Mutating a nanobody against a RelE/ParE family toxin

The target was a type II toxin-antitoxin system RelE/ParE family toxin from Verrucomicrobiota: MSRTLLYHSAIQREIRGILNYYEDISEQLADDFWDELTSAFDYARRFPFLHHFDPSGRRRCNLKRFPYHFLFLVTDLEIKVTVVRHNSRNPDYGALRR

The starting binder was a 118-residue nanobody: QVKLEESGGGLVQAGGSLRLSCAASGSTSLIVLLGWFRQAPGKEREFVADINTGNGVLYYADSVKGRFTIYRDNYKNTVYLQMNSLKPEDTAVYYCNALARGGYKDYWGQGTQVTVSS

Modelled complex:
């Protein structure tokens, strides 16, 4: 099943902010974060129902190497990433984005 | 260095269609995302669509889903935005954008105006 991957409008800024943070530490960390994040997006697109729910009621994917997760919504035709945030971020940040 | 050159903008009536093109040159192997943003007068630049160049996954803004389609040519250095069912609120300058490794720096084209009349 080939669902379309959608972003909430804030995702581009959130991803770029995190990439800039890791780039200041090392180019390799930024590359590793990008590779893991985009692999996780594609995995969520292909297998959305293997992902547990966040307390907000959205599906959640935790990254393995990095202390970040994203929340997403699923329909028959689409998966929409609504927030990419640090695991320690206030759990209300971005939780109600549609 | 990455260089982006857009074309295909213009004036079209509501309900009409346009196809934008963007040719990338230079260090294109470093590009990880290639796609489009837009900026309407008095508003911030907003994401429209892009392609992950590594795995081919497409991403869309919710406001354009079902109406716009992004795709690449066989050589993967040119990205297209097919815009159907255009609305006056789609009026904006459309910018080609590439995100590249080696700093995760954004590269921007010059922009091409799309004007949708009612």
């Amino acid at each position: 099943m080939s669902r379309t991957l959608l972003y909430h409008s804030a995702i581009q800024r959130e991803i770029r902010g995190i990439l800039n943070y890791y780039e200041d530490i090392s180019e390799q960390l930024a590359d590793d974060f990008w590779d893991e994040l985009t692999s996780a997006f594609d995995y969520a697109r292909r297998f959305p129902f293997l992902h547990h729910f966040d307390p907000s009621g959205r599906r959640r994917c935790n990254l393995k190497r990095f202390p970040y997760h994203f929340l997403f919504l699923v329909t028959d035709l689409e998966i929409k990433v609504t927030v990419v945030r640090h695991n320690s971020r206030n759990p209300d940040y971005g939780a109600l984005r549609r | 260095q990455v260089k982006l050159e857009e074309s295909g903008g213009g004036l079209v009536q509501a309900g009409g269609s346009l196809r934008l093109s963007c040719a990338a040159s230079g260090s294109t192997s470093l590009i990880v995302l290639l796609g489009w943003f837009r900026q309407a007068p008095g508003k911030e630049r907003e994401f429209v669509a892009d392609i992950n160049t590594g795995n081919g996954v497409l991403y869309y803004a919710d406001s354009v889903k079902g109406r716009f389609t992004i795709y690449r040519d066989n050589y993967k250095n040119t990205v297209y935005l097919q815009m159907n069912s255009l609305k006056p609120e789609d009026t904006a300058v459309y910018y080609c954008n590439a995100l590249a490794r080696g700093g995760y720096k954004d590269y921007w084209g010059q922009g091409t105006q799309v004007t949708v009349s009612s």

Both chains were numbered sequentially, without an antibody scheme. On the helical side of the site, target Trp34 met binder Val32, Leu33, Leu99 and Tyr104, with target Arg16, Asp31 and Asp35 forming salt bridges to CDR3. On the strand side, target Leu5 and Tyr7 lay against binder Tyr59 and made backbone hydrogen bonds with framework Tyr60.

All structures and outcomes were computed, and none came from experiment. Each candidate was compared with the parent sequence, meaning the best design up to that point.

Where D50N/L99S was made, predicted affinity fell sharply. Binder Asp50 had hydrogen-bonded to target Gln12, and binder Leu99 had rested against target Arg16 and Trp34. The candidate could not be placed reliably on the target, so its contacts were unknown, and the lost charge could not be weighed against the lost hydrophobic bulk.

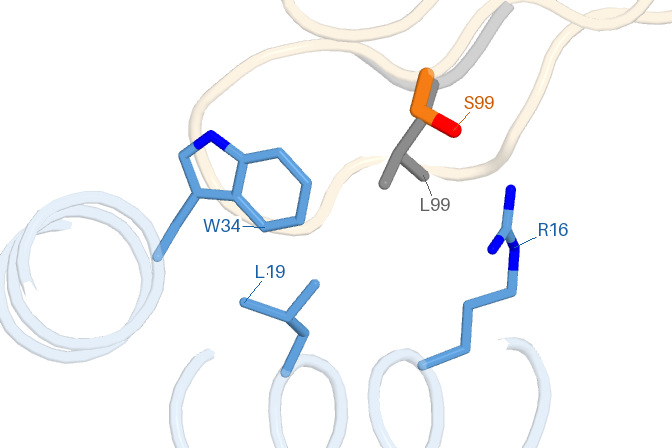
L99S overlaid on the parent pose, with the old side chain gray, the new one orange, and target Arg16, Leu19 and Trp34 blue. The close-ups each come from a single predicted structure, whose polar contacts are dashed; only those that persist from model to model count as bonds in the text.

When Y59F was applied, modelled binding went up. The tyrosine in CDR2 had contacted target Leu5 and Tyr7, and phenylalanine kept both while adding Leu6, Phe41 and Val81. Removing the hydroxyl probably let the ring settle further into this nonpolar patch, where burying an unpaired polar group would be costly. This candidate became the parent sequence.

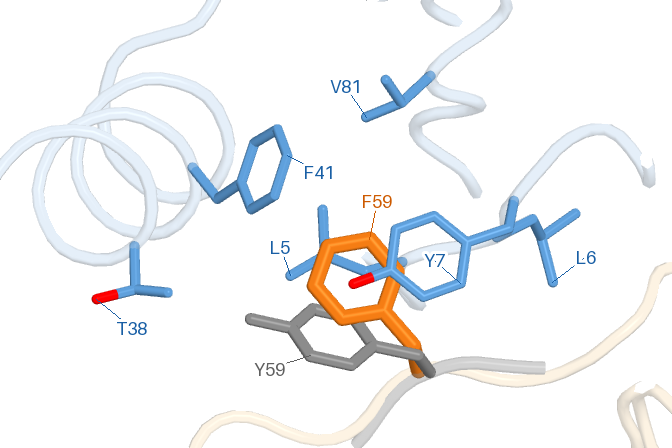
Y59F among target Leu5, Leu6, Tyr7, Phe41 and Val81.

In the model, D50Y/G102S appeared to leave the nanobody far worse at binding. In the parent, binder Asp50 only grazed target Tyr7 and Gln12, as did binder Gly102 with target Glu23 and Glu27. No trustworthy complex emerged. A tyrosine may have been too large for position 50, but there were no new contacts to check that against.

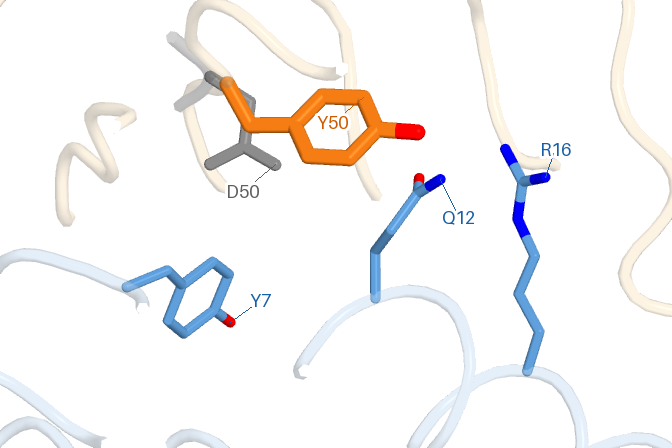
D50Y beside target Tyr7, Gln12 and Arg16.

Predicted affinity for F59Y/G102H was compromised. Binder His102 gained contact with target Glu27, and binder Asp62 formed a salt bridge to target Lys80, but the restored Tyr59 lost target Leu6 and Val81. That agreed with the earlier preference for phenylalanine, although the histidine's own effect was not isolated.

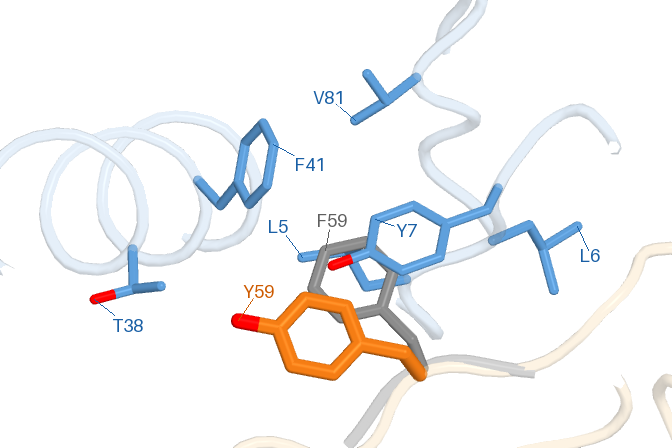
F59Y with target Leu5, Leu6, Tyr7, Phe41 and Val81.

For N55T/R101K, computed affinity declined steeply. In CDR3, Arg101 had formed salt bridges with target Asp31 and Asp35, which lysine scarcely reached. Binder Thr55 lost the asparagine's faint contacts around target Thr38, and packing at binder positions 57 and 59 thinned. Lysine retained the charge, so the reach and broad guanidinium group of arginine may have mattered, though either mutation could have contributed.

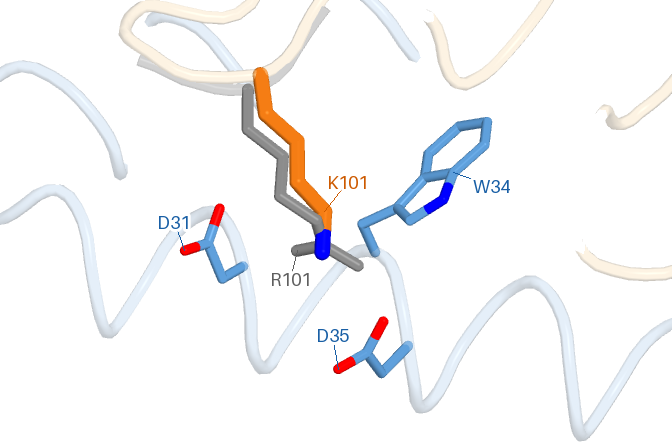
R101K near target Asp31, Trp34 and Asp35.

The N55R/Y104L candidate was predicted to bind far worse. Tyr104 in CDR3 had lain against target Leu19, Ala30, Asp31 and Trp34 while hydrogen-bonding to Asp31, whereas binder Asn55 had been peripheral. Leucine could supply neither the broad ring nor the hydrogen bond, a plausible cause, but the model found no dependable arrangement to inspect.

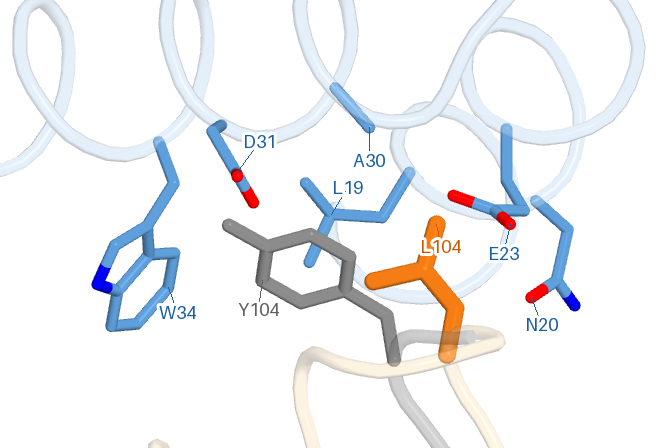
Y104L with target Leu19, Ala30, Asp31 and Trp34.

Where N52I/G102R was made, predicted affinity climbed. Asn52 in CDR2 had only brushed target Trp34 and Thr38, whereas isoleucine packed against both, and binder Asn55 gained a hydrogen bond to the backbone of target Thr38. Binder Arg102 remained at the fringe of target Glu23 and Glu27. The contacts suggested better nonpolar packing, though attraction between the arginine and those acids could also have helped. Both mutations were carried forward.

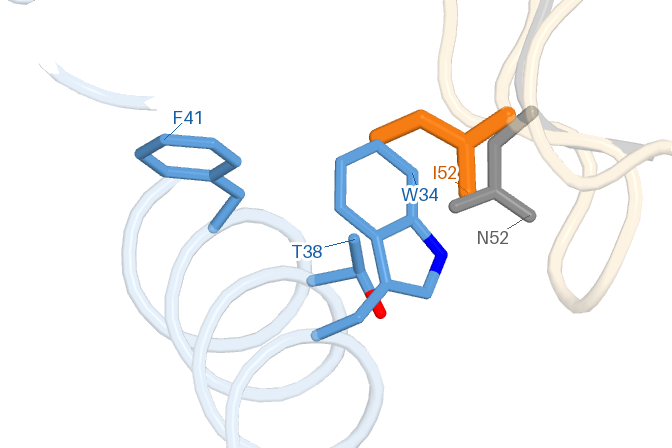
N52I alongside target Trp34, Thr38 and Phe41.

When V57R/Y104V was applied, modelled binding went down a long way. Binder Arg57 traded the valine's packing against target Asp42 for a salt bridge, but came close to the like charge of target Arg45. Binder Val104 held none of the tyrosine's contacts. A new salt bridge from binder Arg102 to target Asp31 evidently could not compensate.

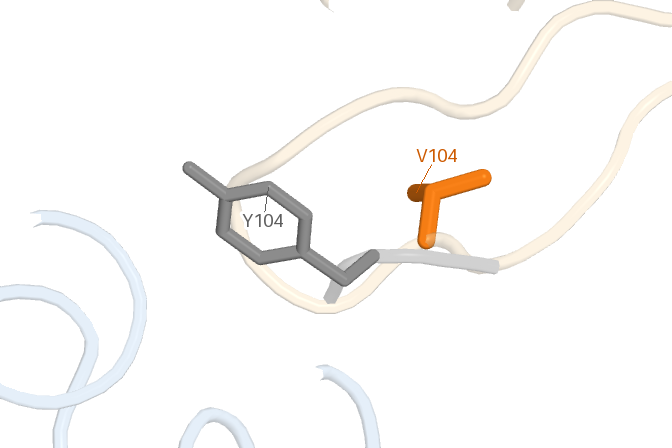
Y104V with the parent overlaid on the new pose and no target residue near enough to draw.

In the model, G103L/Y104W appeared to leave binding about where it was. Binder Trp104 kept the tyrosine's contacts, including the hydrogen bond to target Asp31, and also reached target Glu23. Binder Leu103 lost the backbone hydrogen bond that glycine had made to Glu23. Another aromatic donor thus seemed acceptable at 104, although opposing effects might have cancelled. The parent sequence stayed unchanged.

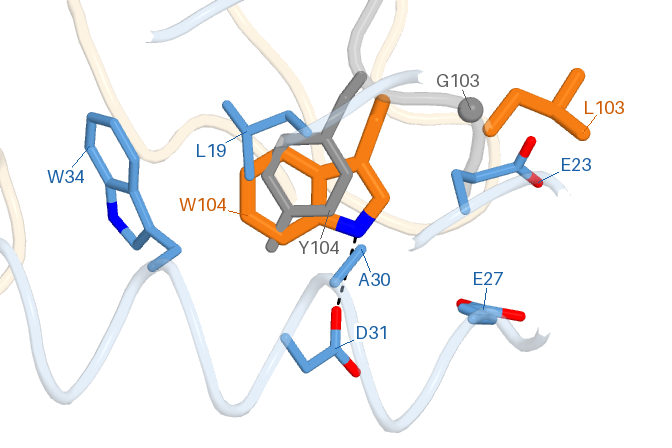
G103L/Y104W with target Leu19, Glu23, Ala30, Asp31 and Trp34.

Computed affinity for R101F/D106W was badly compromised. Binder Phe101 lay against target Asp31 and Trp34, and binder Trp106 against target Gln12 and Arg16. However, the original residues' salt bridges to Asp31, Asp35 and Arg16 were gone, as was the hydrogen bond from binder Asn97 to Arg16. Aromatic packing seemed a poor substitute for charge pairing here.

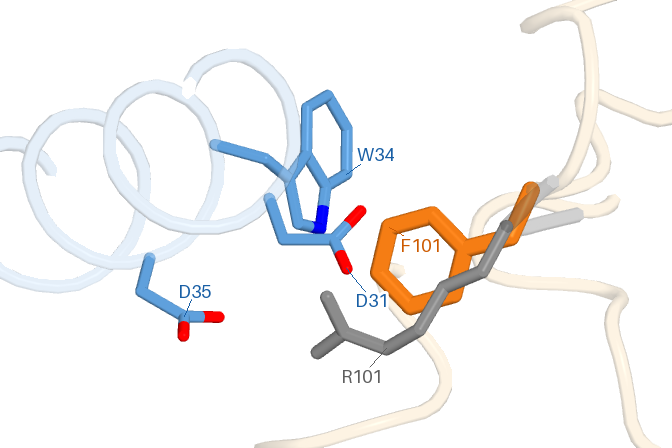
R101F beside target Asp31, Trp34 and Asp35.

For L33Y, predicted affinity declined greatly. This CDR1 position contacted target Trp34 before and after, while binder Leu99 lost its contact with that ring. The bulkier tyrosine may have disturbed the local fit, but so modest a change in contacts did not explain the size of the loss.

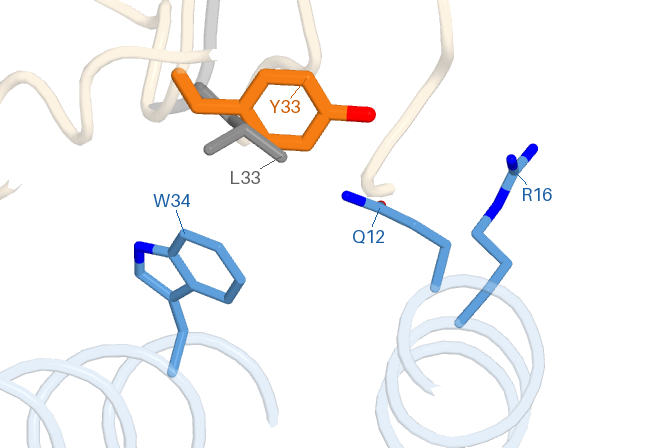
L33Y near target Gln12, Arg16 and Trp34.

The R102N/Y104R candidate was expected to bind far worse. Binder Arg102 had been only marginally engaged, whereas Tyr104 had occupied the surface between target Leu19 and Trp34. A flexible, charged arginine probably suited that surface poorly, even with target Asp31 nearby, though the complex was too uncertain to read.

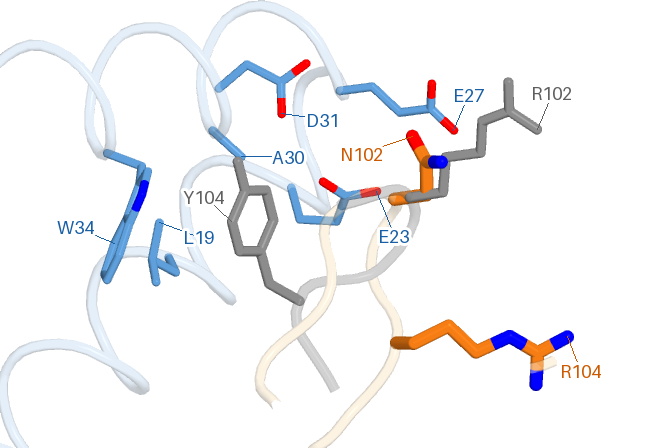
R102N/Y104R overlaid on the parent pose, with target Leu19, Glu23, Glu27, Asp31 and Trp34.

Where L33E/L99Y was made, modelled affinity dropped heavily. Binder Glu33 stayed against target Trp34 and added a salt bridge to target Arg16. Binder Tyr99 kept Arg16 but exchanged Trp34 for target Leu19, and binder Asn97 lost its hydrogen bond to Arg16. The cost of burying a carboxylate or fitting a larger ring may have outweighed the new ion pair.

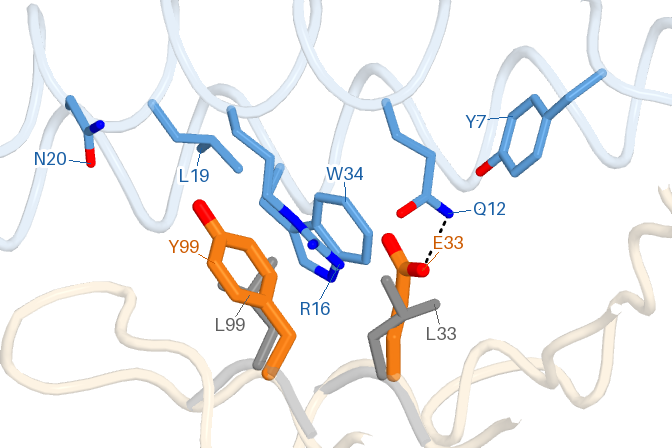
L33E/L99Y among target Gln12, Arg16, Leu19 and Trp34.

When I52F/F59Y was applied, predicted binding went down sharply. Binder Phe52 added target Phe41 to the isoleucine's contacts, but Tyr59 retained only target Tyr7. Binder Tyr60 lost its backbone hydrogen bond with target Leu5, and binder Asn55 and Val57 also lost contacts. Together, the larger ring and restored hydroxyl may have pushed CDR2 out of place.

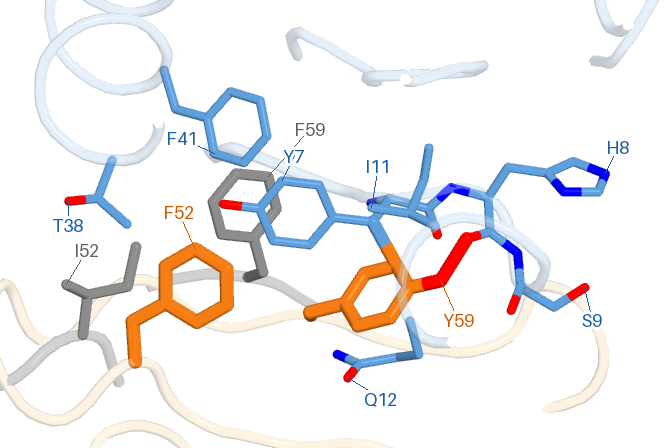
I52F/F59Y with target Tyr7, Gln12, Thr38 and Phe41.

In the model, V57L/L58M appeared to leave the nanobody better at binding. In CDR2, Val57 had contacted target Asp42, and the longer leucine also reached target Leu5 and Phe41. Binder position 58 only skimmed Leu5 with either side chain, so fuller hydrophobic coverage from 57 was the likelier, though unproven, explanation. The gain came despite some lost packing, including binder Phe59 with target Val81 and binder Leu99 with target Trp34. Both mutations entered the parent sequence.

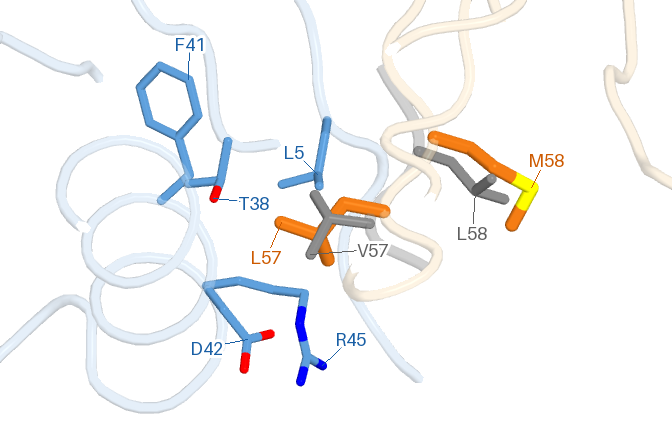
V57L/L58M beside target Leu5, Phe41, Asp42 and Arg45.

Expected affinity for L33M/L57Q was reduced. Binder Met33 kept the contact with target Trp34. Binder Gln57 hydrogen-bonded to target Asp42 but gave up Phe41, and binder Asn55 lost its bond to the backbone of target Thr38. Nonpolar packing at 57 seemed worth more than the new polar contact, although the methionine could have shared responsibility.

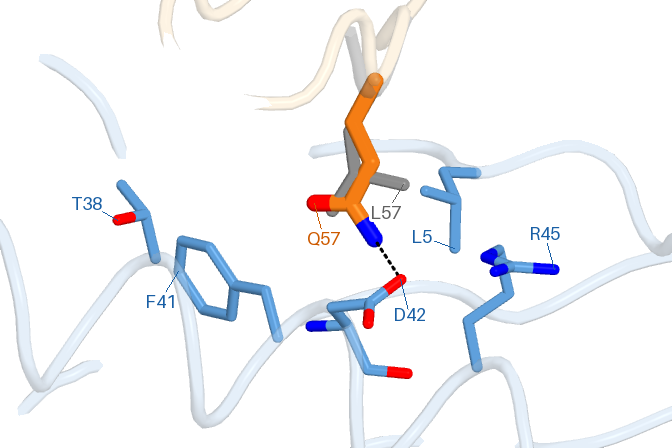
L57Q near target Leu5, Thr38, Phe41 and Asp42.

For L99T/Y104T, computed affinity declined severely. Binder Thr99 made a hydrogen bond to target Arg16, which the leucine by then hardly met, but Thr104 had no persistent contact with the target. Binder Arg102 gained salt bridges to target Glu27 and Asp31, yet these apparently could not replace the aromatic ring.

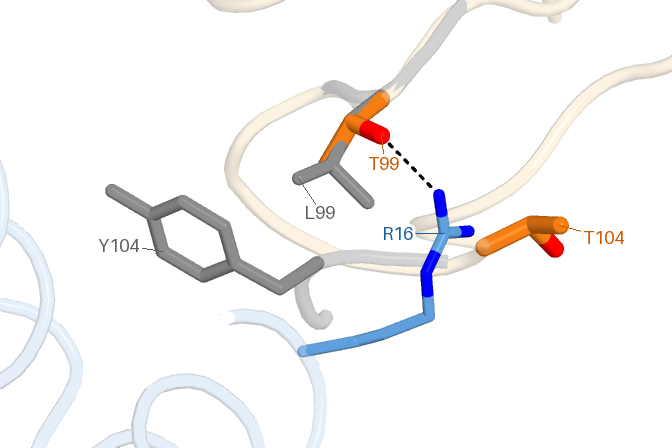
L99T/Y104T with target Arg16, the parent overlaid on the new pose.

The best design carried N52I/V57L/L58M/Y59F/G102R and was predicted to bind far better than the start, through a confidently modelled interface. Its sequence was: QVKLEESGGGLVQAGGSLRLSCAASGSTSLIVLLGWFRQAPGKEREFVADIITGNGLMFYADSVKGRFTIYRDNYKNTVYLQMNSLKPEDTAVYYCNALARRGYKDYWGQGTQVTVSS

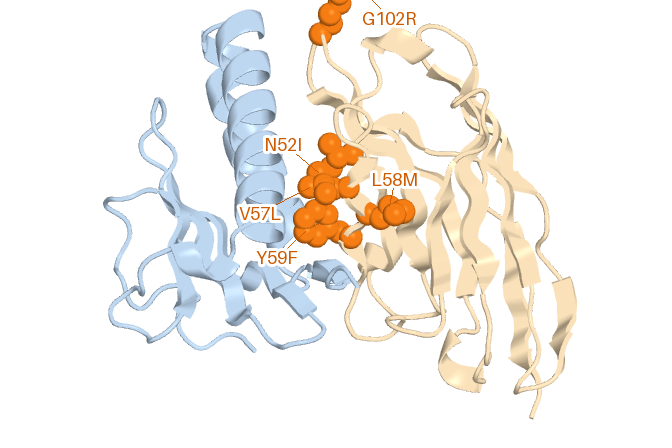
The final complex, with the target pale blue, the binder pale orange and the side chains that differ from the start as orange spheres.

The predictions favored a nonpolar CDR2 face of carefully matched size: Phe59 against target Leu5, Leu6, Tyr7 and Phe41, Leu57 against Leu5 and Phe41, and Ile52 against Trp34 and Thr38. Only the benefit of Phe59 was isolated, and binder Met58 and Arg102 came along with little direct contact. Beside this patch, the best design kept the backbone pairing of binder Tyr60 with the target strand and the hydrogen bond from binder Asp50 to target Gln12.

On the helices, the predictions favored a large aromatic hydrogen-bond donor at binder position 104, either tyrosine or possibly tryptophan, and leucine at 33 against target Trp34. They also favored retaining binder Arg101 opposite target Asp31 and Asp35, and binder Asp106 and Asn97 opposite target Arg16. They disfavored tyrosine at binder positions 33 and 59 and, on the evidence of paired mutations, nonaromatic residues at 104, polar residues at 57 and replacements for Asp50, Leu99 or Arg101. Extra salt bridges did not rescue candidates that had given up aromatic packing at 59 or 104.